# Fitting a nanobody to a SnoaL-like protein

The starting design is a nanobody (VHH) that sits against a bacterial SnoaL-like domain-containing protein, mainly through its CDR2 loop. All structures and effects on binding described here are computed predictions, not laboratory measurements.

Target sequence: MTENKQTIQNYIDGFIASDHHKILSCLTDDVTWDIPGMFSISGKEAFDKEIENDNFEGSPTIQIIRMVEENDIVIAEGAVQGKMKNGGLLDALFCDVFHMRGGKIKHLTSYLMNK

Starting nanobody: EVQLVESGGGLVQAGESLRLSCAASGSISSVFDMGWYRQPPGKQREGVAAILLQVLEIYAESVKGRFAISKANAKNTVYLQMNSLRPEDTAVYYCKVEIGGEGYWGQGTQVTVSS

Numbering runs sequentially along each chain, without an antibody scheme. In CDR2, L53, Q54 and V55 cover target W33, I35, M38, F39 and L112. Binder L56 lies on target A92, L112 and M113, while binder L52 and I58 meet target F56. On the polar side, binder D33, Y37 and K96 pair with target N53, N55 and D54, respectively.

Each round mutates the baseline, the best design so far.

## Round 1: F32M and L56W

Would F32M with L56W hurt the binder's grip?

Result: Yes, the pair is predicted to weaken binding and is dropped. In CDR1, F32 rests on target W33, F39 and E50, while binder L56 lies against strand residues. The variant has no reliable pose. Tryptophan may be too bulky, but the two effects cannot be separated.

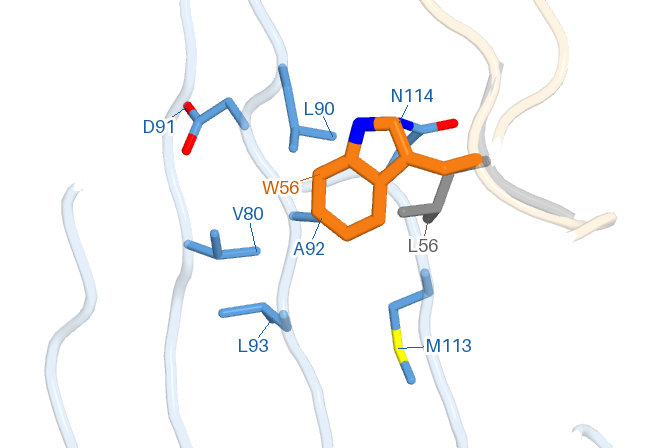
L56W overlaid on the earlier pose, with the old side chain gray, the new one orange and target residues, including L90, A92 and M113, blue. The close-ups each come from a single predicted structure, whose polar contacts are dashed; the discussion ignores those that don't recur across predictions.

## Round 2: L56H

Is L56H a downgrade from the baseline?

Result: Yes, a predicted downgrade, so leucine stays. The variant cannot be placed confidently. Polar histidine probably suits the greasy surface of target A92, L112 and M113 less well.

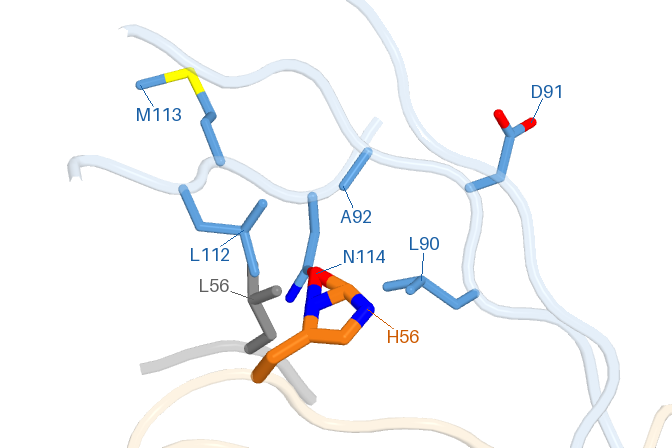
L56H beside target A92, L112 and M113.

## Round 3: L56S

Does L56S make a better or a worse binder?

Result: A worse one, as modelled, with an uncertain pose. Small, polar serine would likely leave the same hydrophobic patch uncovered. The baseline stands.

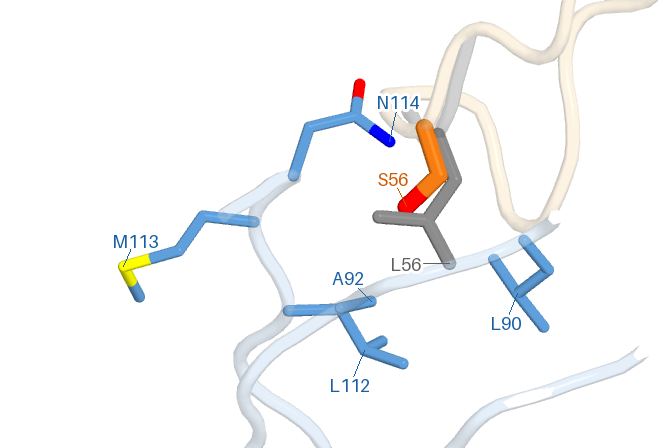
L56S overlaid on the earlier pose near target A92, L112 and M113.

## Round 4: Y59F and G100P

Should Y59F with G100P go into affinity maturation?

Result: No; the pair is expected to undermine binding. Y59 in CDR2 only grazes target G88 and L89, as G100 in CDR3 does target K49 and E50. These faint contacts do not explain the loss, and no dependable pose emerges.

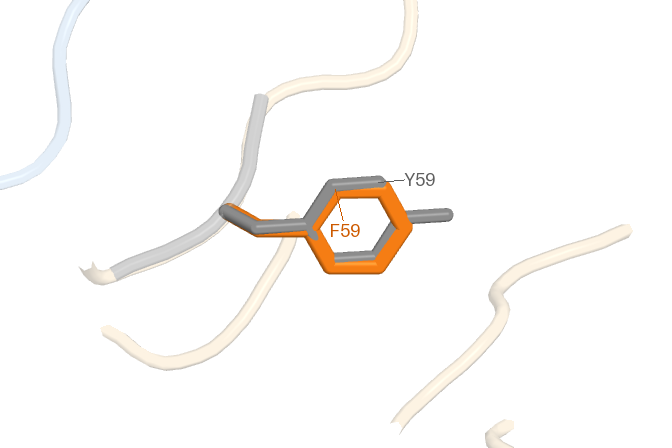
Y59F overlaid on the earlier pose, with no target residue close enough to draw.

## Round 5: L53Q

Would L53Q loosen the binder's hold?

Result: Yes, predicted binding weakens, so leucine remains. Binder L53 nestles among target W33, I35, F39 and L112. Glutamine's placement is uncertain, but its amide would probably give up water there without finding hydrogen-bond partners.

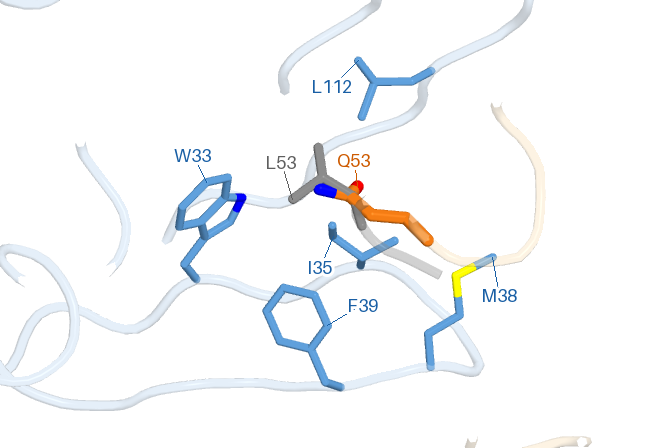
L53Q among target W33, I35, F39 and L112.

## Round 6: F32S and G101Y

Should F32S with G101Y count as a step down?

Result: Yes, a computed step down, and the baseline stands. The pair removes a ring from target W33, F39 and E50 and adds one in CDR3, where G101 brushes target E50. Without a trustworthy pose, this round alone cannot apportion the loss.

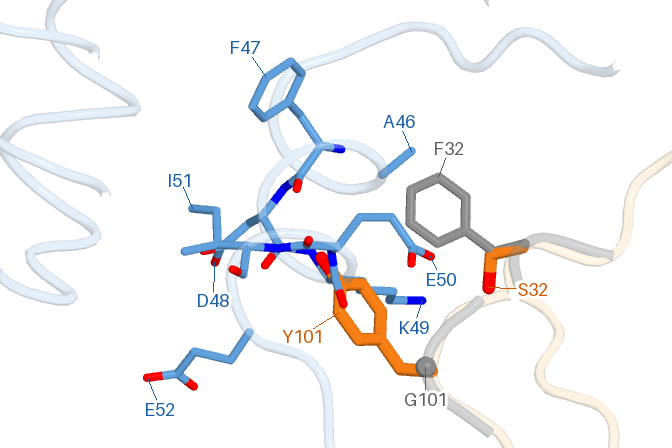
F32S and G101Y overlaid on the earlier pose near target K49, E50 and E52.

## Round 7: G101E

Is the binder better or worse with G101E?

Result: Worse in the prediction, so glycine stays. The pose is unresolved, but glutamate may be repelled by nearby target E50, or the loop may need glycine's flexibility. The second idea could also explain round 6.

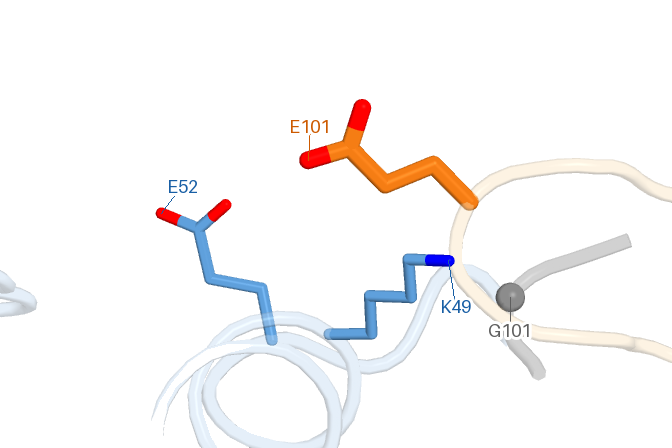
G101E near target K49 and E52.

## Round 8: F32S

Should F32S alone be carried forward?

Result: Yes; it is predicted to boost binding and becomes the baseline. Serine gives up target W33, still touches F39, and hydrogen-bonds to E50. A small hydroxyl plausibly suits that carboxylate better than a ring does. Elsewhere, binder L56 gains target L90, while binder L53 loses target F39. The loss in round 6 now points to G101Y.

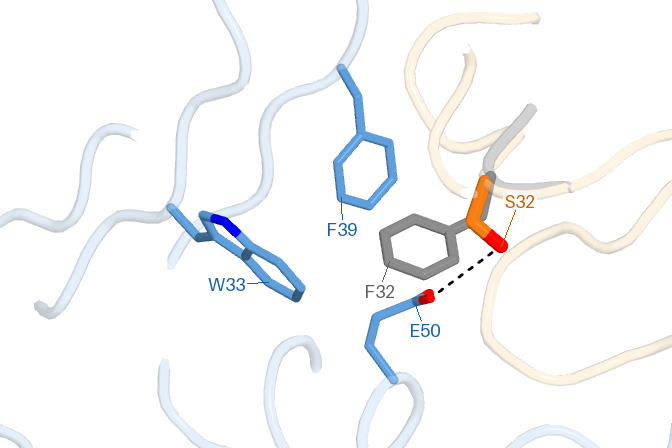
F32S beside target W33, F39 and E50.

## Round 9: S32I

Would S32I hurt the binder's grip?

Result: Yes, modelled binding falls sharply, so serine stays. No reliable pose is found. Isoleucine cannot reproduce serine's hydrogen bond to target E50, and its branched side chain may crowd target F39.

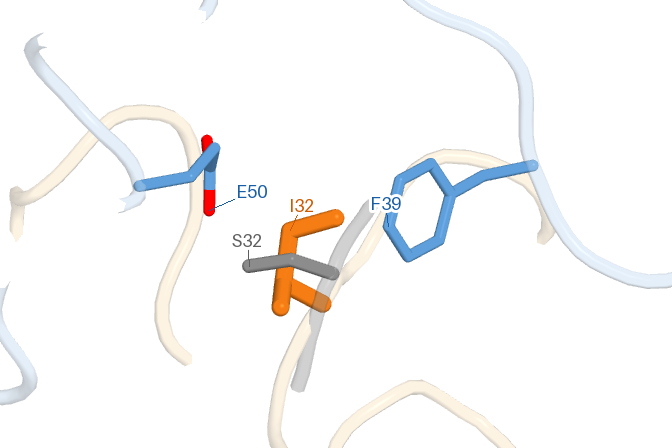
S32I beside target F39 and E50.

## Round 10: Q54V and L56H

Is Q54V with L56H a downgrade?

Result: Yes, a large predicted downgrade, and neither is kept. In the baseline, Q54 leans on target M38, and binder L56 spans target L90, A92 and L112 through N114. The variant's contacts are uncertain. L56H is already unfavorable alone, so Q54V cannot be judged.

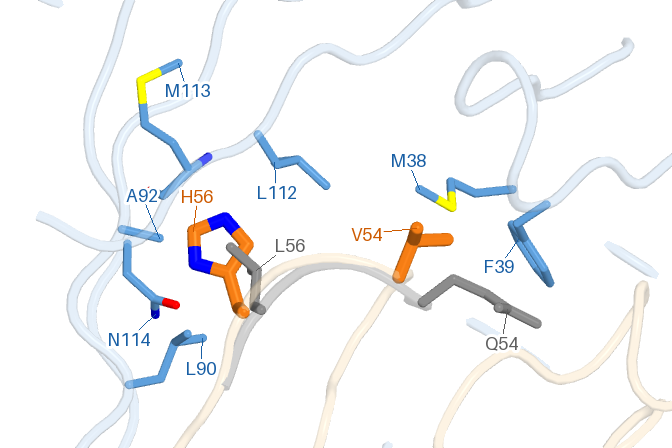
Q54V and L56H overlaid on the earlier pose near target M38, A92 and L112.

## Round 11: S32D and E57D

Do S32D and E57D make a better or a worse binder?

Result: A far worse one by prediction, with no settled pose, so both are dropped. Aspartate at binder position 32 would put a negative charge beside target E50, a likely repulsion. E57 in CDR2 holds target N114 through its backbone, and the effect of shortening it is not isolated.

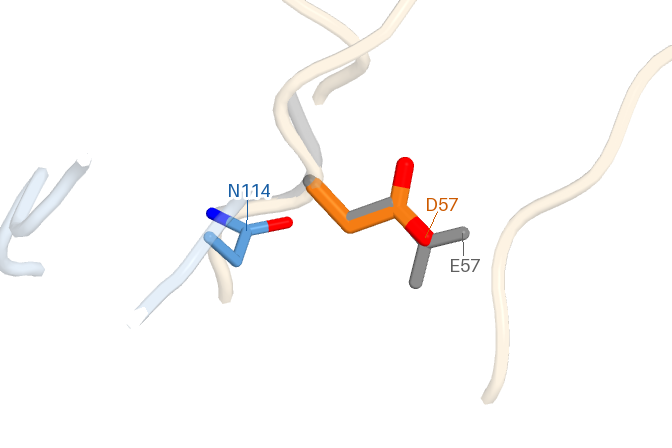
E57D overlaid on the earlier pose beside target N114.

## Round 12: S32I and G100W

Should S32I with G100W go into affinity maturation?

Result: No; the pair is expected to undermine binding severely. It removes serine's bond to target E50 and adds bulk where binder G100 skims target K49 and E50. The pose is unreliable, and S32I alone could account for the loss.

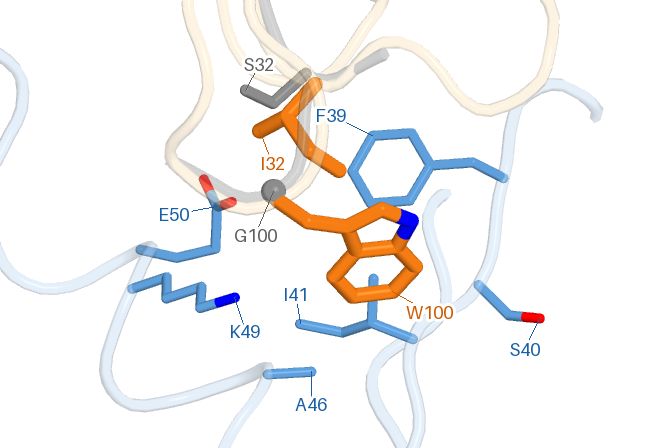
S32I and G100W near target F39, K49 and E50.

## Round 13: L52I and I58V

Would L52I with I58V weaken the binder's hold?

Result: No, predicted binding improves, and both join the baseline. In CDR2, I52 keeps leucine's contact with target F56 and adds M84. Binder V58 retains target M84, G88 and L90 but releases L89. Both side chains remain aliphatic, so a better fit to this hydrophobic surface is plausible, though neither mutation can take the credit alone.

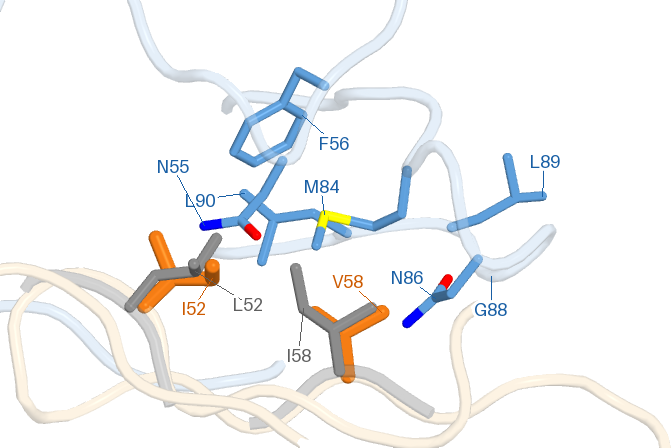
L52I and I58V against target F56, M84 and L90.

## Round 14: L56F

Should L56F be considered a downgrade?

Result: Yes, as modelled, and leucine stays. Phenylalanine still covers target L90, A92, L112 and M113, but loses N114. Hydrophobicity alone seems insufficient, and a flat ring may fit this patch less closely.

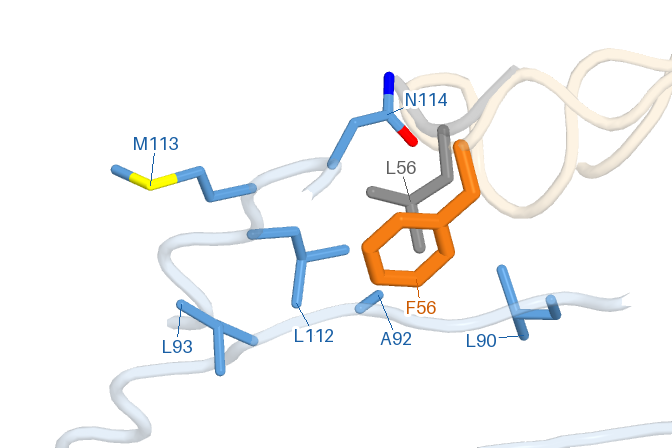
L56F against target L90, A92, L112 and M113.

## Round 15: G100P and G101V

Is the binder better or worse with G100P and G101V?

Result: Much worse in the prediction, so both glycines remain. They touch target K49 and E50 only lightly, and the variant cannot be placed reliably. Proline and valine restrict the backbone and may deny CDR3 a shape that glycine allows.

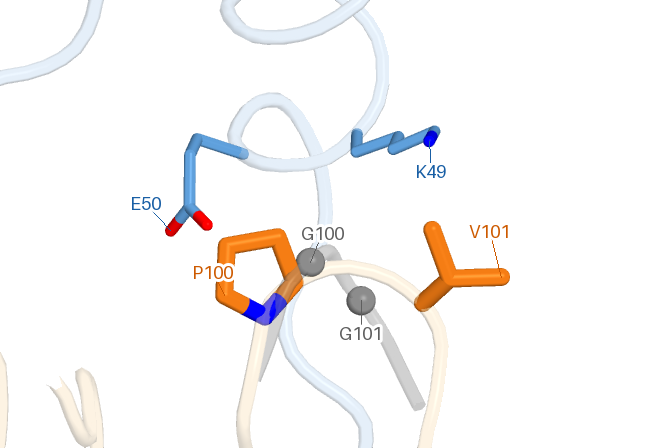
G100P and G101V near target K49 and E50.

## Round 16: E57K

Should E57K be carried forward?

Result: It is optional; predicted binding is about the same, and the baseline keeps E57. Lysine preserves the backbone hydrogen bond to target N114, which probably explains why reversing the charge matters so little.

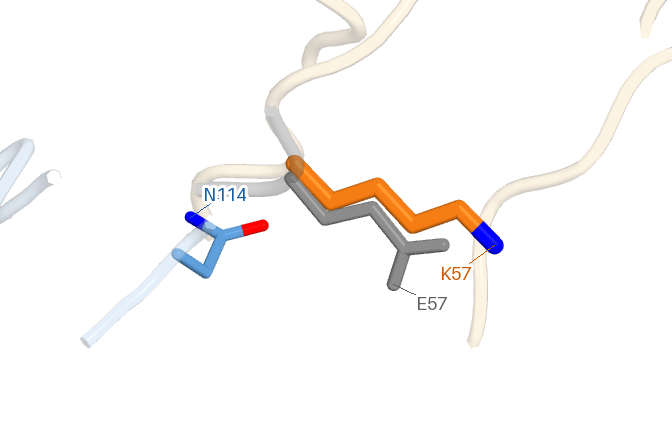
E57K beside target N114.

## Round 17: L56H and V58Q

Would L56H with V58Q hurt the binder's grip?

Result: Yes, computed binding weakens greatly, and the baseline stands. Binder L56 and V58 cover adjoining, largely nonpolar patches that meet at target L90. Making both polar probably disrupts that packing, though no dependable pose confirms it.

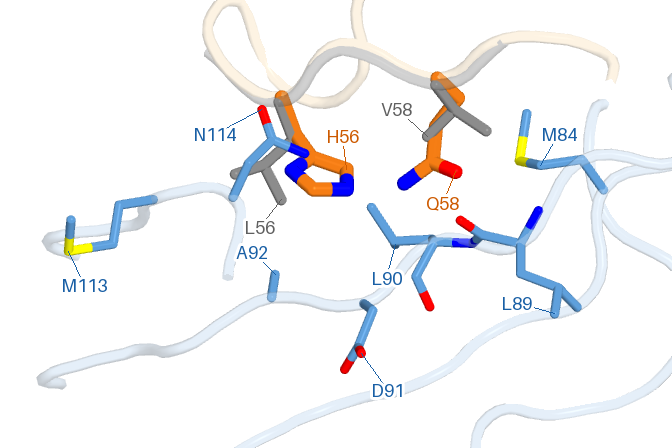
L56H and V58Q overlaid on the earlier pose near target M84, L90 and A92.

## Round 18: S29F and E98R

Is S29F with E98R a downgrade from the baseline?

Result: No, a predicted upgrade, and both are kept. In CDR3, E98 hydrogen-bonds to target N55 and the backbone of D54, but sits close to D54's like charge. Arginine instead forms salt bridges with target E50 and D54, hydrogen-bonds to the backbones of K49 and E52, and rests against N53.

In CDR1, S29 grazes target M38 and F39, whereas F29 makes no lasting contact. Elsewhere, binder G101 gains a backbone hydrogen bond to target E50, binder L53 regains target F39, and binder I52 loses target M84. Turning repulsion into attraction is the likeliest explanation, but neither mutation is tested alone.

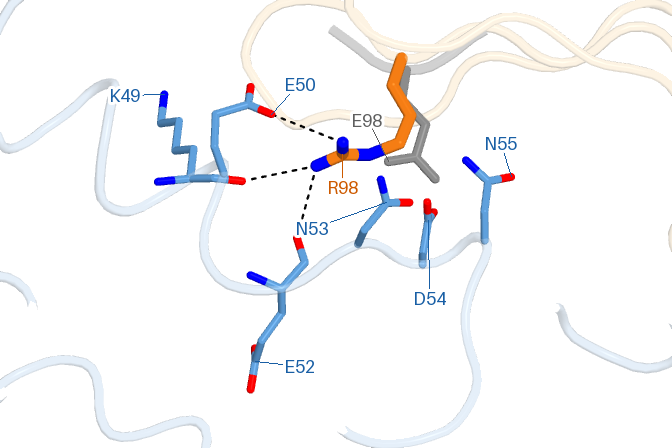
E98R among target K49, E50, E52, N53 and D54.

## What this target wants from a binder

The best design carries S29F, F32S, L52I, I58V and E98R. It is predicted to bind far better than the start, with a confidently modelled interface.

Final nanobody: EVQLVESGGGLVQAGESLRLSCAASGSIFSVSDMGWYRQPPGKQREGVAAIILQVLEVYAESVKGRFAISKANAKNTVYLQMNSLRPEDTAVYYCKVRIGGEGYWGQGTQVTVSS

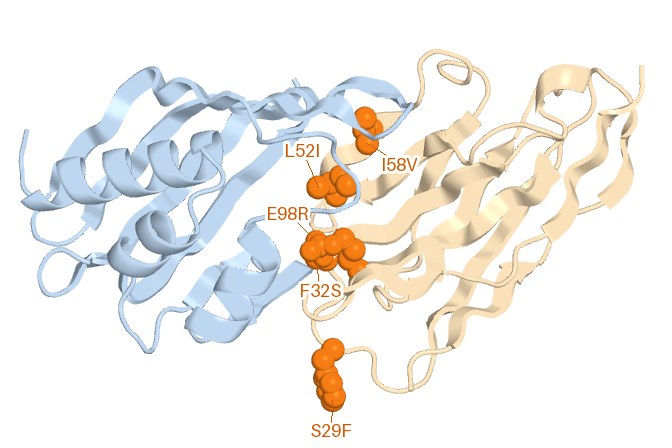
The final complex, with the target pale blue, the binder pale orange and side chains that differ from the start as orange spheres.

The predictions favor aliphatic CDR2 side chains on the target's hydrophobic surface. Leucine suits binder position 53, against target W33, I35, F39 and L112, and position 56, against target L90, A92, L112 and M113. Binder I52 and V58 are favored as a pair, covering target F56, M84 and L90. Binder position 57 bonds through its backbone and accepts glutamate or lysine.

Near the target's acidic E50 and D54, the predictions favor positive charge, supplied by binder K96 and R98, while binder D33 and Y37 hydrogen-bond to target N53 and N55. Small, neutral serine fares best of the residues tried at binder position 32, although the final model shows only its contact with target F39.

The predictions disfavor polar replacements at binder positions 53 and 56, an aromatic ring at 56 and isoleucine at 32. They also argue against adding acidic side chains near target E50 and D54. Glycine is the safer choice at binder positions 100 and 101, since every variant replacing either fares worse, though only G101E is tested alone.